# Fitting an antibody to a phosphotransferase IIB component

How does a protein grip a surface where oily and charged side chains lie side by side? Covering nonpolar groups frees them from water, but covering a charge carries a cost unless a partner replaces the water it loses. That is the problem at this site, formed mainly by helices and a short loop, on fructose-like phosphotransferase enzyme IIB component 1 from Bacillota.

Target sequence: MSKKIVGICACPVGIAHTYMAADAIEAAAKKLGYKSKVETQGSTGIEEKLSAKDLEEADLVIIATAVKLQEEDRLNGFEDKTVRVTLKDAITKSKEIIEENI

The binder is an antibody Fv, made of heavy-chain and light-chain variable domains.

Starting design: VH: EVQLVQSGAEVKKPGASVKVSCKASGYIFIDVIIHWVRQAPGQGLEWIGGISALIDLIVYRRKFQGRVTMTADTSTSTVYMELSSLRSEDTAVYYCARLAKNPGYDVWGQGTLVTVSS VL: DVQVTQSPSSLSASVGDRVTITCRSSQSALNTLGRQLLSWYLHKPGKAPQLLIYEASKLESGVPDRFSGSGSGTDFTLTISSLQPEDFATYYCMQVHGNTYTFGQGTKVEIK

Computed backbone of the complex, before any changes:
Amino acid sequence: MSKKIVGICACPVGIAHTYMAADAIEAAAKKLGYKSKVETQGSTGIEEKLSAKDLEEADLVIIATAVKLQEEDRLNGFEDKTVRVTLKDAITKSKEIIEENI
Amino acid sequence: EVQLVQSGAEVKKPGASVKVSCKASGYIFIDVIIHWVRQAPGQGLEWIGGISALIDLIVYRRKFQGRVTMTADTSTSTVYMELSSLRSEDTAVYYCARLAKNPGYDVWGQGTLVTVSS
Amino acid sequence: DVQVTQSPSSLSASVGDRVTITCRSSQSALNTLGRQLLSWYLHKPGKAPQLLIYEASKLESGVPDRFSGSGSGTDFTLTISSLQPEDFATYYCMQVHGNTYTFGQGTKVEIK
């Protein structure tokens, strides 16, 4: 019965801010009692890549990016449960973002 | 490929301020997080604070709150640290350093000696 | 307040010796995602510090594999398996807890 949050994070270089945002989303989901999986598009490539099943099963999709995402067409059809936020807001306000949009 | 180049040594009197620059050479400055760390003579490393221009986030160690100001100029790829109301115990080598993805400082500036003496 | 204490404060060793340095913190370095937010640095006079180990046990690129890190929570260890001439330096651990970055007081490794 636990809800699931998924996310995708990316920044220009993919060294620090991408992972800070991903960690903040996952920590907020855990604090709220939700399952989570967050993809990072960083300097080492795509990690924890979201599958079509992950997107279908998610109750909320959070996109936190400062750049155009790789493979963005995967998100087609999920607009009704997708929120796009800044990396700053993901890093500092993920709990509120989840609470307001789930 | 990222290099951090700091401004030169400074000599200041007690009560003055010092502003140290840290210029990043590289293609993507906006995504760089810069922290400042100092070492006084005979002492260990001491964290001062850090700044992220991308997310407009600044953190200071409580000890320095009220005396330190960090700013970034994205047009010149430069971060500044200003320390005011200087005391002799602020004499130290001041380093800027890039914060890496798994919190650690993987690139460091060469250091700036700040000497506070009457 | 996070307190990070290294042990010993100094040691004397010979080339080829195995060296072990410990780092103990008043607060756990484990974040909610299971990552150990602790790193190790080498520092020589007149030079900038150098990152050796991140996330307690991960070796930074370009660092020789004679360096290793272990531990979790509040207790961490840096090991140098066979000390080399270039390893005589002061070593620091650094912990992240919340928005606070805290260095240990340092361990000076001197030639015997």
């Amino acid at each position: 019965m636990s809800k699931k949050i998924v996310g995708i994070c990316a920044c220009p270089v993919g060294i620090a801010h991408t992972y800070m945002a991903a960690d903040a989303i996952e920590a907020a989901a855990k604090k709220l009692g939700y399952k989570s999986k967050v993809e990072t598009q960083g300097s080492t490539g795509i990690e924890e890549k979201l599958s079509a099943k992950d997107l279908e099963e998610a109750d909320l999709v959070i996109i936190a990016t400062a750049v155009k995402l790789q493979e963005e067409d995967r998100l087609n059809g999920f607009e009704d449960k997708t929120v796009r936020v800044t990396l700053k807001d993901a890093i500092t306000k993920s709990k509120e973002i989840i609470e307001e949009n789930i | 490929e990222v290099q951090l180049v700091q401004s030169g040594a400074e000599v200041k009197k007690p009560g003055a301020s010092v502003k140290v620059s840290c210029k990043a050479s590289g293609y993507i400055f906006i995504d760089v997080i810069i922290h400042w760390v100092r070492q006084a003579p005979g002492q260990g490393l001491e964290w001062i604070g850090g700044i992220s221009a991308l997310i407009d986030l600044i953190v200071y160690r409580r000890k320095f709150q009220g005396r330190v100001t960090m700013t970034a100029d994205t047009s010149t790829s430069t971060v500044y640290m200003e320390l005011s109301s200087l005391r002799s115990e602020d004499t130290a080598v001041y380093y800027c350093a890039r914060l890496a993805k798994n919190p650690g400082y993987d690139v460091w500036g060469q250091g700036t000696l700040v000497t506070v003496s009457s | 307040d996070v307190q990070v204490t290294q042990s010993p404060s100094s040691l004397s060793a010979s080339v080829g010796d195995r060296v072990t340095i410990t780092c103990r913190s008043s607060q756990s370095a484990l974040n909610t995602l299971g990552r150990q937010l602790l790193s190790w640095y080498l520092h020589k006079p007149g030079k900038a510090p150098q990152l050796l180990i991140y996330e307690a046990s991960k070796l930074e690129s370009g660092v020789p594999d004679r360096f290793s890190g272990s531990g979790s929570g509040t207790d961490f260890t840096l090991t140098i398996s066979s000390l080399q001439p270039e390893d005589f330096a002061t070593y620091y651990c650094m912990q992240v807890h919340g928005n606070t970055y805290t260095f240990g007081q340092g361990t000076k490794v001197e030639i015997k």

All structures and binding effects described here are inferred by computation, not measured. Numbering runs sequentially along each chain rather than following an antibody scheme. Each trial mutates the best design so far and is compared with it.

## Trial 1: Heavy-chain I55Q and light-chain R35T

Q: What happens when heavy-chain I55Q and light-chain R35T introduce neutral, polar side chains?

A: The pair is predicted to destabilize the complex greatly, so the starting design stays. Heavy-chain Ile55, in CDR-H2, lies against the target's His17, Leu87, Lys88 and Ile91, while light-chain Arg35, in CDR-L1, forms a salt bridge with target Asp23. The variant has no reliable pose, so lost nonpolar contact and lost charge pairing are only possible causes.

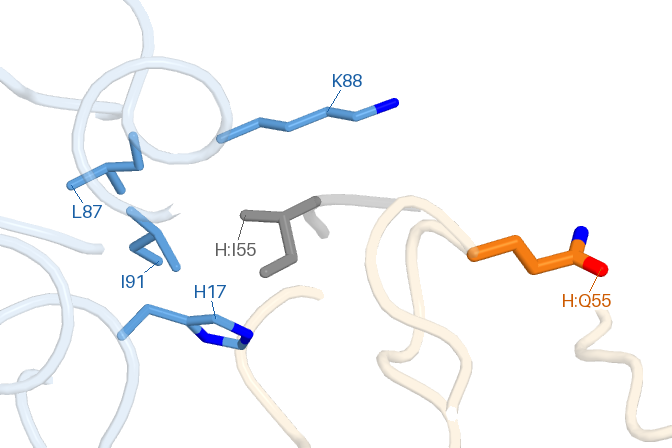
Heavy-chain I55Q, laid onto the earlier design's pose, with the old side chain gray, the new one orange, and target His17, Leu87, Lys88 and Ile91 blue. Here and below, any dashes link polar atoms that lie close in one sampled model; the description keeps to bonds found in a majority of the models.

## Trial 2: Heavy-chain S52A and light-chain L33F

Q: How does the design respond to heavy-chain S52A with light-chain L33F?

A: The change is computed to be unfavorable and is dropped. Heavy-chain Ser52 hydrogen-bonds to target His17, which alanine's side chain cannot do. Light-chain Leu33 rests against target Asp23 and Glu26, where a rigid ring may fit poorly. Either mutation could be responsible, and the variant cannot be placed with confidence.

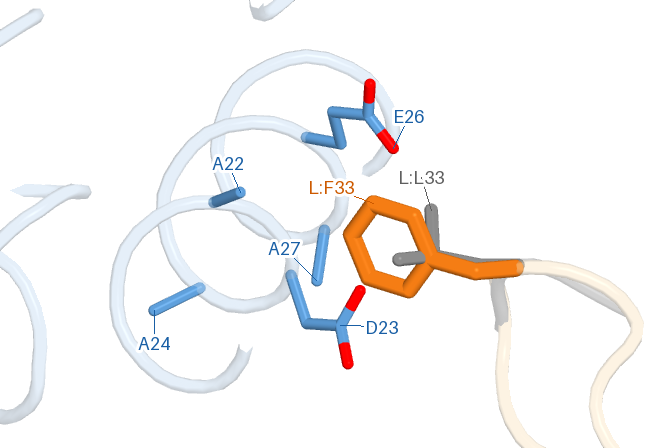
Light-chain L33F, overlaid on the earlier pose near target Asp23 and Glu26.

## Trial 3: Heavy-chain K101R

Q: Does heavy-chain K101R, exchanging one positive residue for another in CDR-H3, matter?

A: Predicted stability is about the same, and lysine stays. Heavy-chain Lys101 touches target Tyr19 and shares a backbone-to-backbone hydrogen bond with target Ile15. Arginine loses that bond but touches both residues, hydrogen-bonds to the tyrosine and forms a salt bridge with target Glu47. The new interactions may only repay the lost bond and the cost of shedding water.

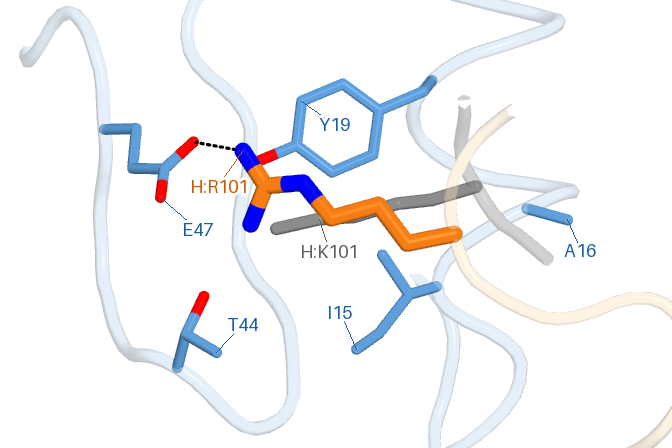
Heavy-chain K101R beside target Ile15, Tyr19 and Glu47.

## Trial 4: Heavy-chain D31P and L54Y

Q: What comes of combining heavy-chain D31P and L54Y?

A: The combination is computed to be roughly neutral and is not kept. Heavy-chain Asp31, in CDR-H1, lies along target Cys11, Pro12 and Val13, and hydrogen-bonds to the target's His17 and the backbone of its Val13 and Gly14. Proline merely grazes target Val13.

Meanwhile, heavy-chain Tyr54 trades leucine's contact with target His17 for target Pro12, and stays against target Ala66, adding a hydrogen bond to its backbone. Heavy-chain Ile30 reaches the target loop, and heavy-chain Asp56 gains a salt bridge with target Lys88. Gains and losses may cancel.

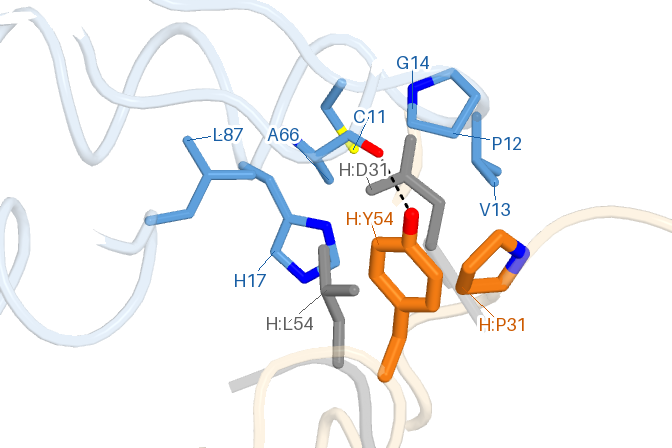
Heavy-chain D31P and L54Y with target Pro12, Val13, His17 and Ala66.

## Trial 5: Heavy-chain D31L

Q: What does heavy-chain D31L do on its own?

A: It leaves predicted stability essentially unchanged, so the starting design remains. Leucine keeps the contacts with target Pro12 and Val13 but loses aspartate's hydrogen bonds. Elsewhere, heavy-chain Asp56 pairs with target Lys88, heavy-chain Leu99 meets target Ala16, and the backbone of light-chain Thr32 bonds to target Asp23. The aspartate's polar network therefore appears replaceable.

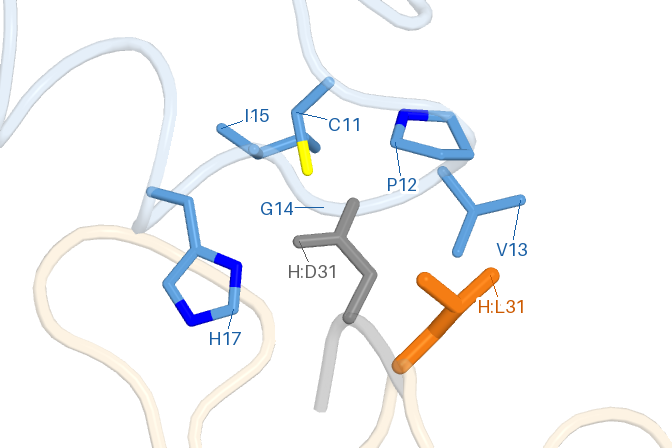
Heavy-chain D31L beside target Pro12, Val13, Gly14 and His17.

## Trial 6: Heavy-chain D31V and K101N

Q: How do heavy-chain D31V and K101N fare together?

A: They are predicted to stabilize the complex, and both enter the best design so far. Heavy-chain Val31 touches only target Val13, and heavy-chain Asn101 touches target Ile15, without the hydrogen bonds of their predecessors. Heavy-chain Asp56 pairs with target Lys88 as heavy-chain Ile55 leaves it. Light-chain Thr32 bonds through its backbone to target Asp23 and takes over the contact with target Glu26 from light-chain Leu33.

Removing charges beside nonpolar target residues may make burial cheaper, but the contacts do not clearly explain the gain, and neither mutation can take sole credit.

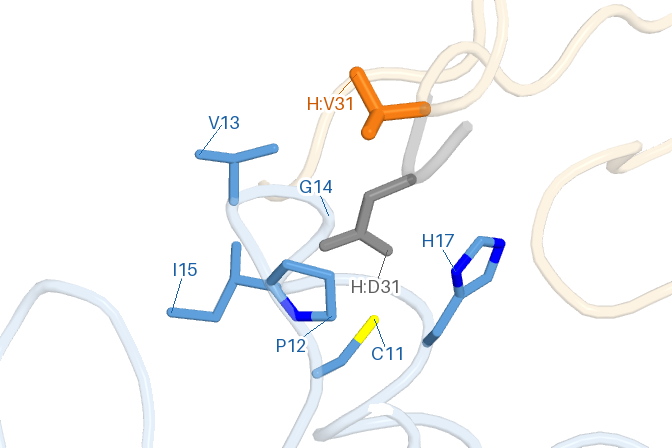
Heavy-chain D31V near target Pro12, Val13, Gly14 and His17.

## Trial 7: Heavy-chain P103F

Q: What follows when heavy-chain P103F puts an aromatic ring in CDR-H3?

A: This mutation is computed to be favorable and is carried forward. Heavy-chain Pro103 has no consistent contact with the target, whereas phenylalanine settles against the target's Ala16, Tyr19 and Met20. These share one face of a helix and offer a largely nonpolar surface. Covering it probably accounts for the gain, even though heavy-chain Val31 loses touch with target Val13.

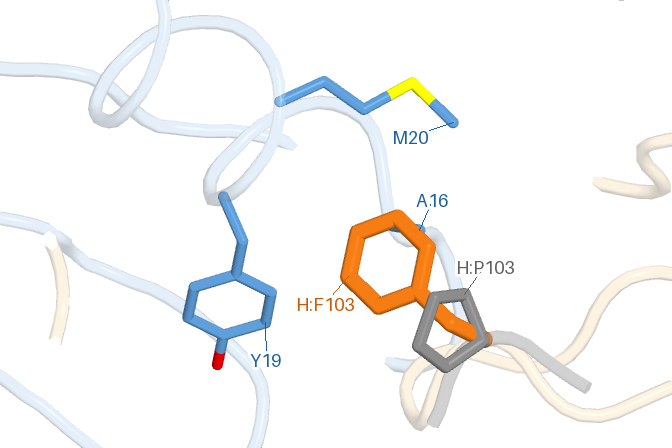
Heavy-chain P103F with target Ala16, Tyr19 and Met20.

## Trial 8: Heavy-chain I33N and light-chain T32Y

Q: What is the effect of heavy-chain I33N with light-chain T32Y?

A: Together they are predicted to destabilize the complex, and neither is kept. Heavy-chain Asn33 retains isoleucine's contact with target His17 and adds a hydrogen bond. Light-chain Tyr32 loses threonine's side-chain bond to target Asp23 but spreads along the helix to target Lys30. A new hydrogen bond need not repay lost nonpolar surface, although this trial alone cannot separate the mutations.

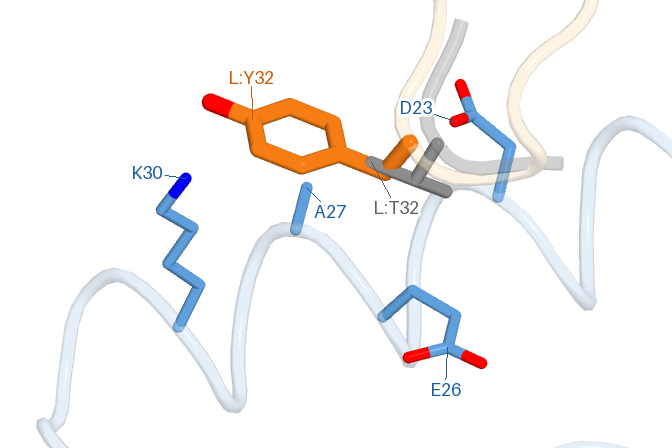
Light-chain T32Y along target Asp23, Glu26, Ala27 and Lys30.

## Trial 9: Heavy-chain L54N and I55S

Q: What if heavy-chain L54N and I55S make neighboring CDR-H2 residues polar?

A: The result is computed to be strongly unfavorable and is discarded. In the best design so far, heavy-chain Leu54 meets target Pro12, and heavy-chain Ile55 sits against target His17 and Leu87. Small polar side chains probably cover this patch poorly, though the variant yields no dependable pose to confirm that.

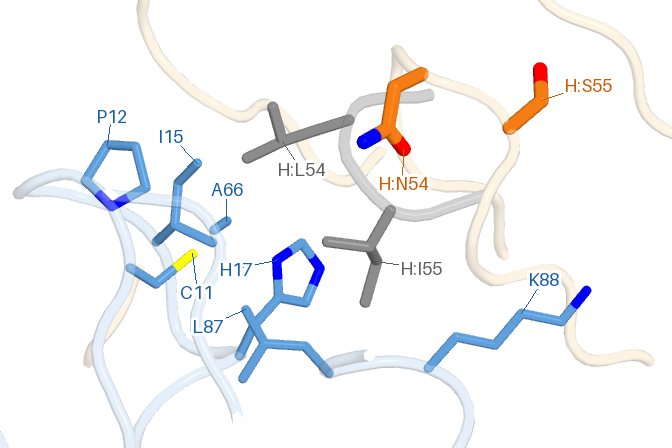
Heavy-chain L54N and I55S, superimposed on the earlier pose near target Pro12, His17 and Leu87.

## Trial 10: Heavy-chain Y27F and light-chain T32Y

Q: How does light-chain T32Y behave when paired with heavy-chain Y27F?

A: The computed effect is about neutral, and the pair is set aside. Heavy-chain position 27 makes no lasting target contact with either ring. Light-chain Tyr32 again loses the side-chain bond to target Asp23 but keeps the backbone bond, touching target Glu26, Ala27 and Lys30. Since tyrosine seems tolerated, heavy-chain I33N becomes the likelier cause of the loss in trial 8.

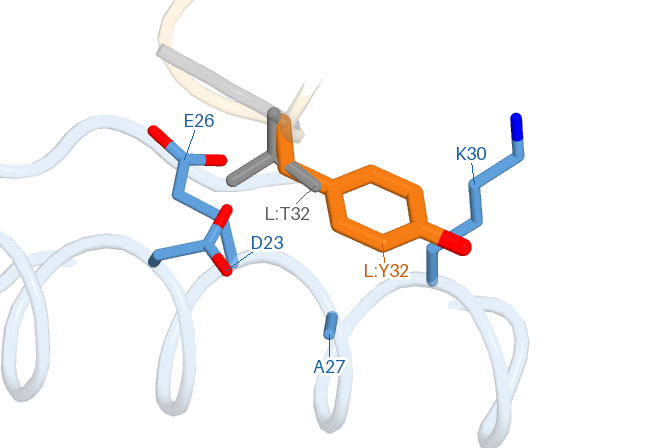
Light-chain T32Y beside target Asp23, Glu26, Ala27 and Lys30.

## Trial 11: Heavy-chain I33N and light-chain L33M

Q: Where does heavy-chain I33N lead alongside light-chain L33M?

A: These mutations are predicted to destabilize the complex severely and are dropped. Heavy-chain Asn33 replaces isoleucine's close fit against target His17 with a hydrogen bond. Light-chain Leu33 spans target Tyr19, Ala22 and Asp23, whereas methionine reaches only the tyrosine. Heavy-chain Val31 also loses contact with target Ile15. Looser packing in both chains plausibly adds up.

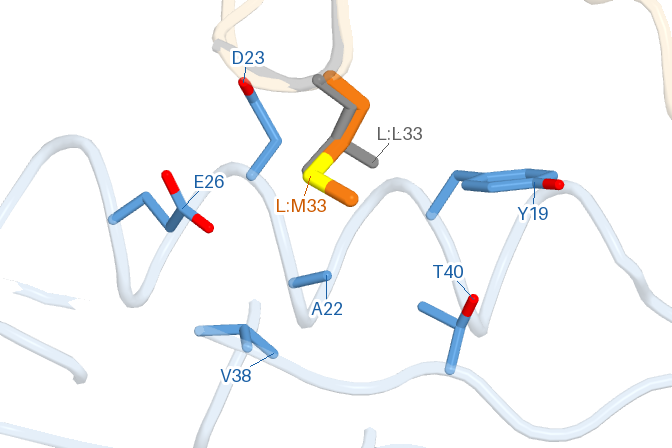
Light-chain L33M near target Tyr19, Ala22 and Asp23.

## Trial 12: Heavy-chain I33L and N101H

Q: What do heavy-chain I33L and N101H change?

A: Predicted stability hardly moves, so the best design so far stands. Heavy-chain Leu33 touches target His17 as isoleucine does, consistent with a preference for aliphatic side chains there. Heavy-chain His101 contacts target Gly14, Ile15 and Ser43, but lacks asparagine's contact with target Tyr19 and its hydrogen bonds to target Ala16 and Ser43. Those bonds appear dispensable in this combination.

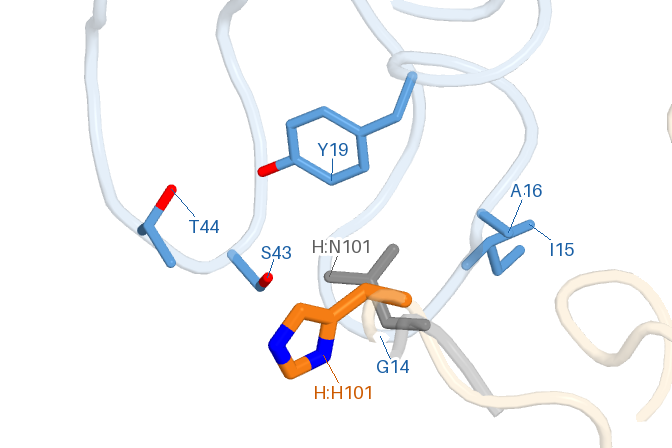
Heavy-chain N101H among target Gly14, Ile15, Ala16, Tyr19 and Ser43.

## Trial 13: Light-chain R35M and N99L

Q: What happens when light-chain R35M and N99L introduce nonpolar side chains?

A: The pair is predicted to stabilize the complex and joins the best design so far. Light-chain Arg35, which pairs with target Asp23 in the starting design, by now only brushes target Tyr19. Methionine lies against that ring. In CDR-L3, light-chain Leu99 turns asparagine's glancing contact with target Ile91 into a closer fit. Both plausibly bury nonpolar surface, but their separate contributions are unknown.

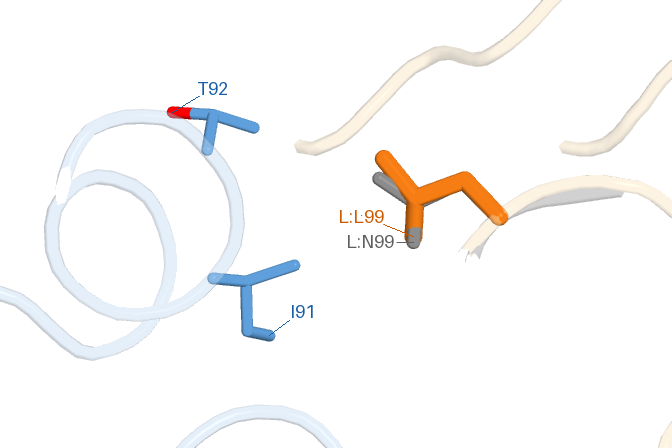
Light-chain N99L next to target Ile91 and Thr92.

## Trial 14: Heavy-chain Y27N and I55W

Q: How does the complex respond to heavy-chain Y27N and I55W?

A: This variant is computed to be highly unfavorable and is rejected. Heavy-chain Trp55 keeps isoleucine's contacts with target His17 and Leu87 and extends to target Cys11, Pro12, Ile15 and Ala66. Heavy-chain position 27 still has no steady partner on the target. These contacts do not explain the loss. Tryptophan may strain the fit, or removing the tyrosine may unsettle CDR-H1.

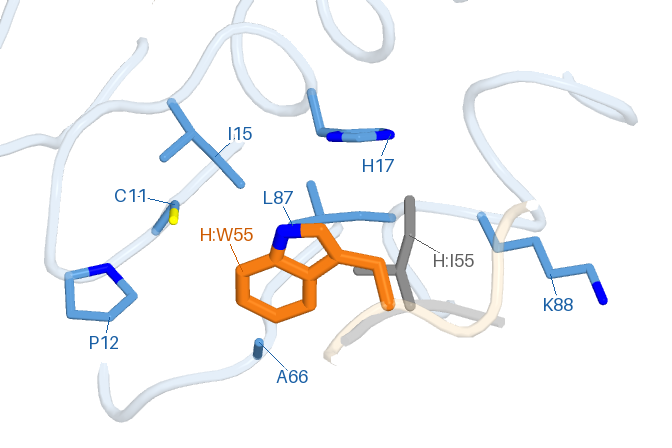
Heavy-chain I55W among target Cys11, Pro12, Ile15, His17, Ala66 and Leu87.

## Trial 15: Heavy-chain V31S

Q: Does heavy-chain V31S, a smaller and more polar choice, make a difference?

A: The mutation is computed to be essentially neutral, and valine stays. Both side chains touch target Val13, and heavy-chain Asn101 gains a hydrogen bond to the backbone of target Ala16. Together with the earlier substitutions, this suggests that heavy-chain position 31 accepts varied chemistry.

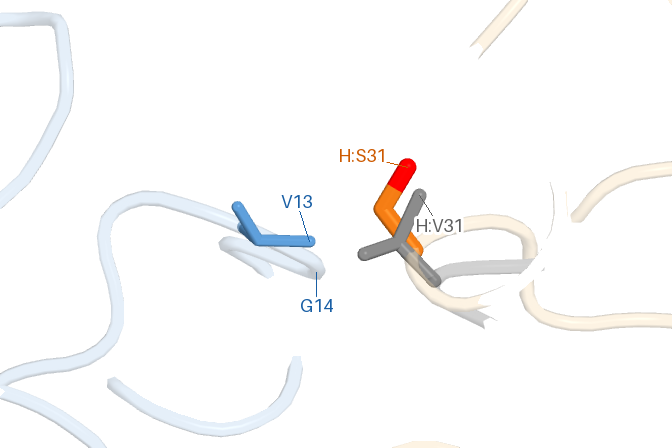
Heavy-chain V31S beside target Val13 and Gly14.

## Trial 16: Heavy-chain V32H

Q: What does heavy-chain V32H do, one step along CDR-H1?

A: No appreciable change in stability is predicted, and it is not adopted. Neither valine nor histidine holds a contact with the target. Other contacts appear, including heavy-chain Ile33 with target Met20 and heavy-chain Ser52 against target His17, but they bring no evident net benefit.

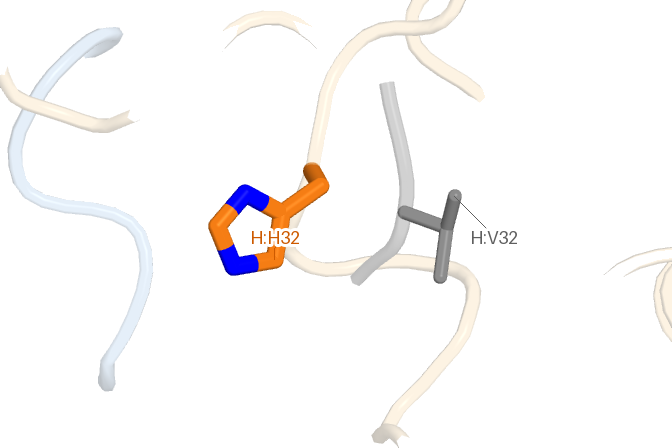
Heavy-chain V32H, with no target residue close enough to be drawn.

## Trial 17: Heavy-chain I55E

Q: What results when heavy-chain I55E adds a negative charge to CDR-H2?

A: It is predicted to destabilize the complex greatly, so isoleucine stays. Glutamate still touches target His17 and Leu87, but the salt bridge between heavy-chain Asp56 and target Lys88 disappears. Burying a carboxylate against leucine is probably costly, and adjacent acids may repel each other. Here a single mutation isolates the sensitivity that trials 1, 9 and 14 suggest.

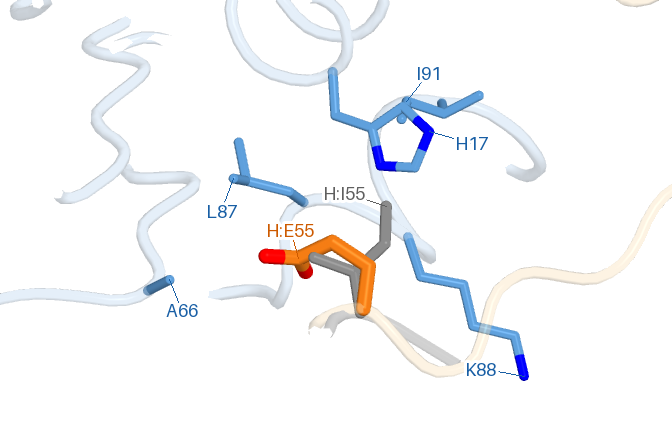
Heavy-chain I55E with target His17, Leu87 and Lys88.

## Trial 18: Light-chain T32V

Q: What is the effect of light-chain T32V, which swaps a hydroxyl for a methyl group?

A: The swap is computed to be unfavorable, and threonine is retained. Valine keeps the backbone hydrogen bond to target Asp23 and the contact with target Glu26, but loses the side-chain bond and the contact with target Ala27. Tyrosine also lacks that bond yet seems tolerated in trial 10. It may compensate by keeping target Ala27 and reaching target Lys30, which valine does not.

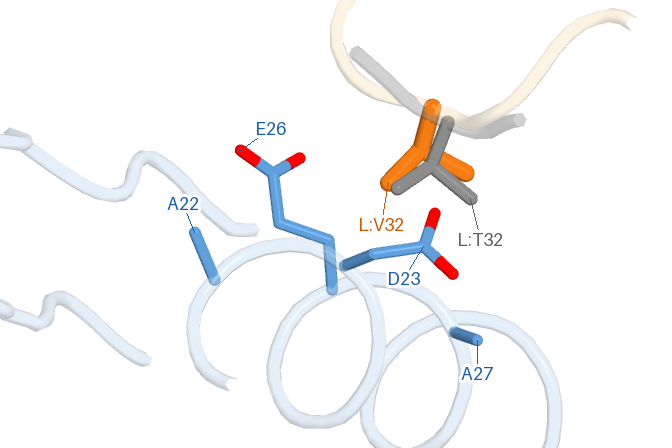
Light-chain T32V near target Asp23, Glu26 and Ala27.

## The resulting design

The best design overall comes from trial 13. It carries heavy-chain D31V, K101N and P103F with light-chain R35M and N99L, which together are predicted to stabilize the complex greatly relative to the start.

Final design: VH: EVQLVQSGAEVKKPGASVKVSCKASGYIFIVVIIHWVRQAPGQGLEWIGGISALIDLIVYRRKFQGRVTMTADTSTSTVYMELSSLRSEDTAVYYCARLANNFGYDVWGQGTLVTVSS VL: DVQVTQSPSSLSASVGDRVTITCRSSQSALNTLGMQLLSWYLHKPGKAPQLLIYEASKLESGVPDRFSGSGSGTDFTLTISSLQPEDFATYYCMQVHGLTYTFGQGTKVEIK

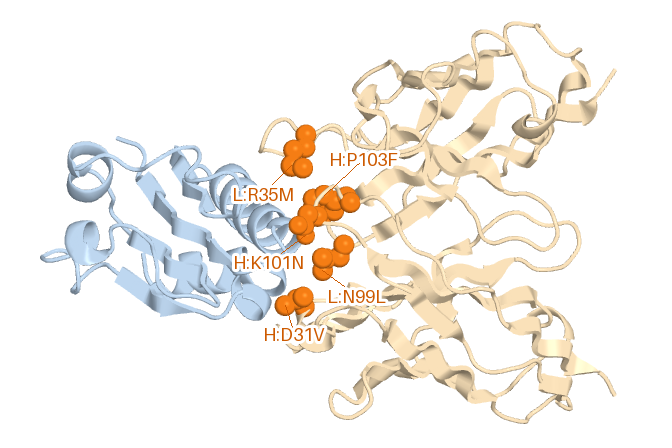
The whole final complex, with the target pale blue, the binder pale orange and the side chains that differ from the start as orange spheres.

## What this target wants from a binder

The predictions favor well-fitted nonpolar contact, supported by selected polar interactions. The clearest cases are phenylalanine at heavy-chain position 103, covering target Ala16, Tyr19 and Met20, and isoleucine at heavy-chain position 55, against target His17 and Leu87. Paired mutations also point to isoleucine or leucine at heavy-chain position 33, leucine at light-chain position 33, and light-chain Met35 and Leu99 against target Tyr19 and Ile91, respectively.

Among polar residues, light-chain Thr32 suits target Asp23. The modelled interface also retains heavy-chain Ser52 bonded to target His17 and heavy-chain Asp56 paired with target Lys88, though neither is tested alone. Heavy-chain positions 31 and 101 appear more permissive.

The predictions argue against an acid at heavy-chain position 55 and valine at light-chain position 32. With less certainty, they disfavor polar or very bulky residues at heavy-chain position 55, asparagine at heavy-chain position 33, and phenylalanine or methionine at light-chain position 33. Around target His17 and Leu87, they favor keeping branched aliphatic side chains over adding bulk or polarity.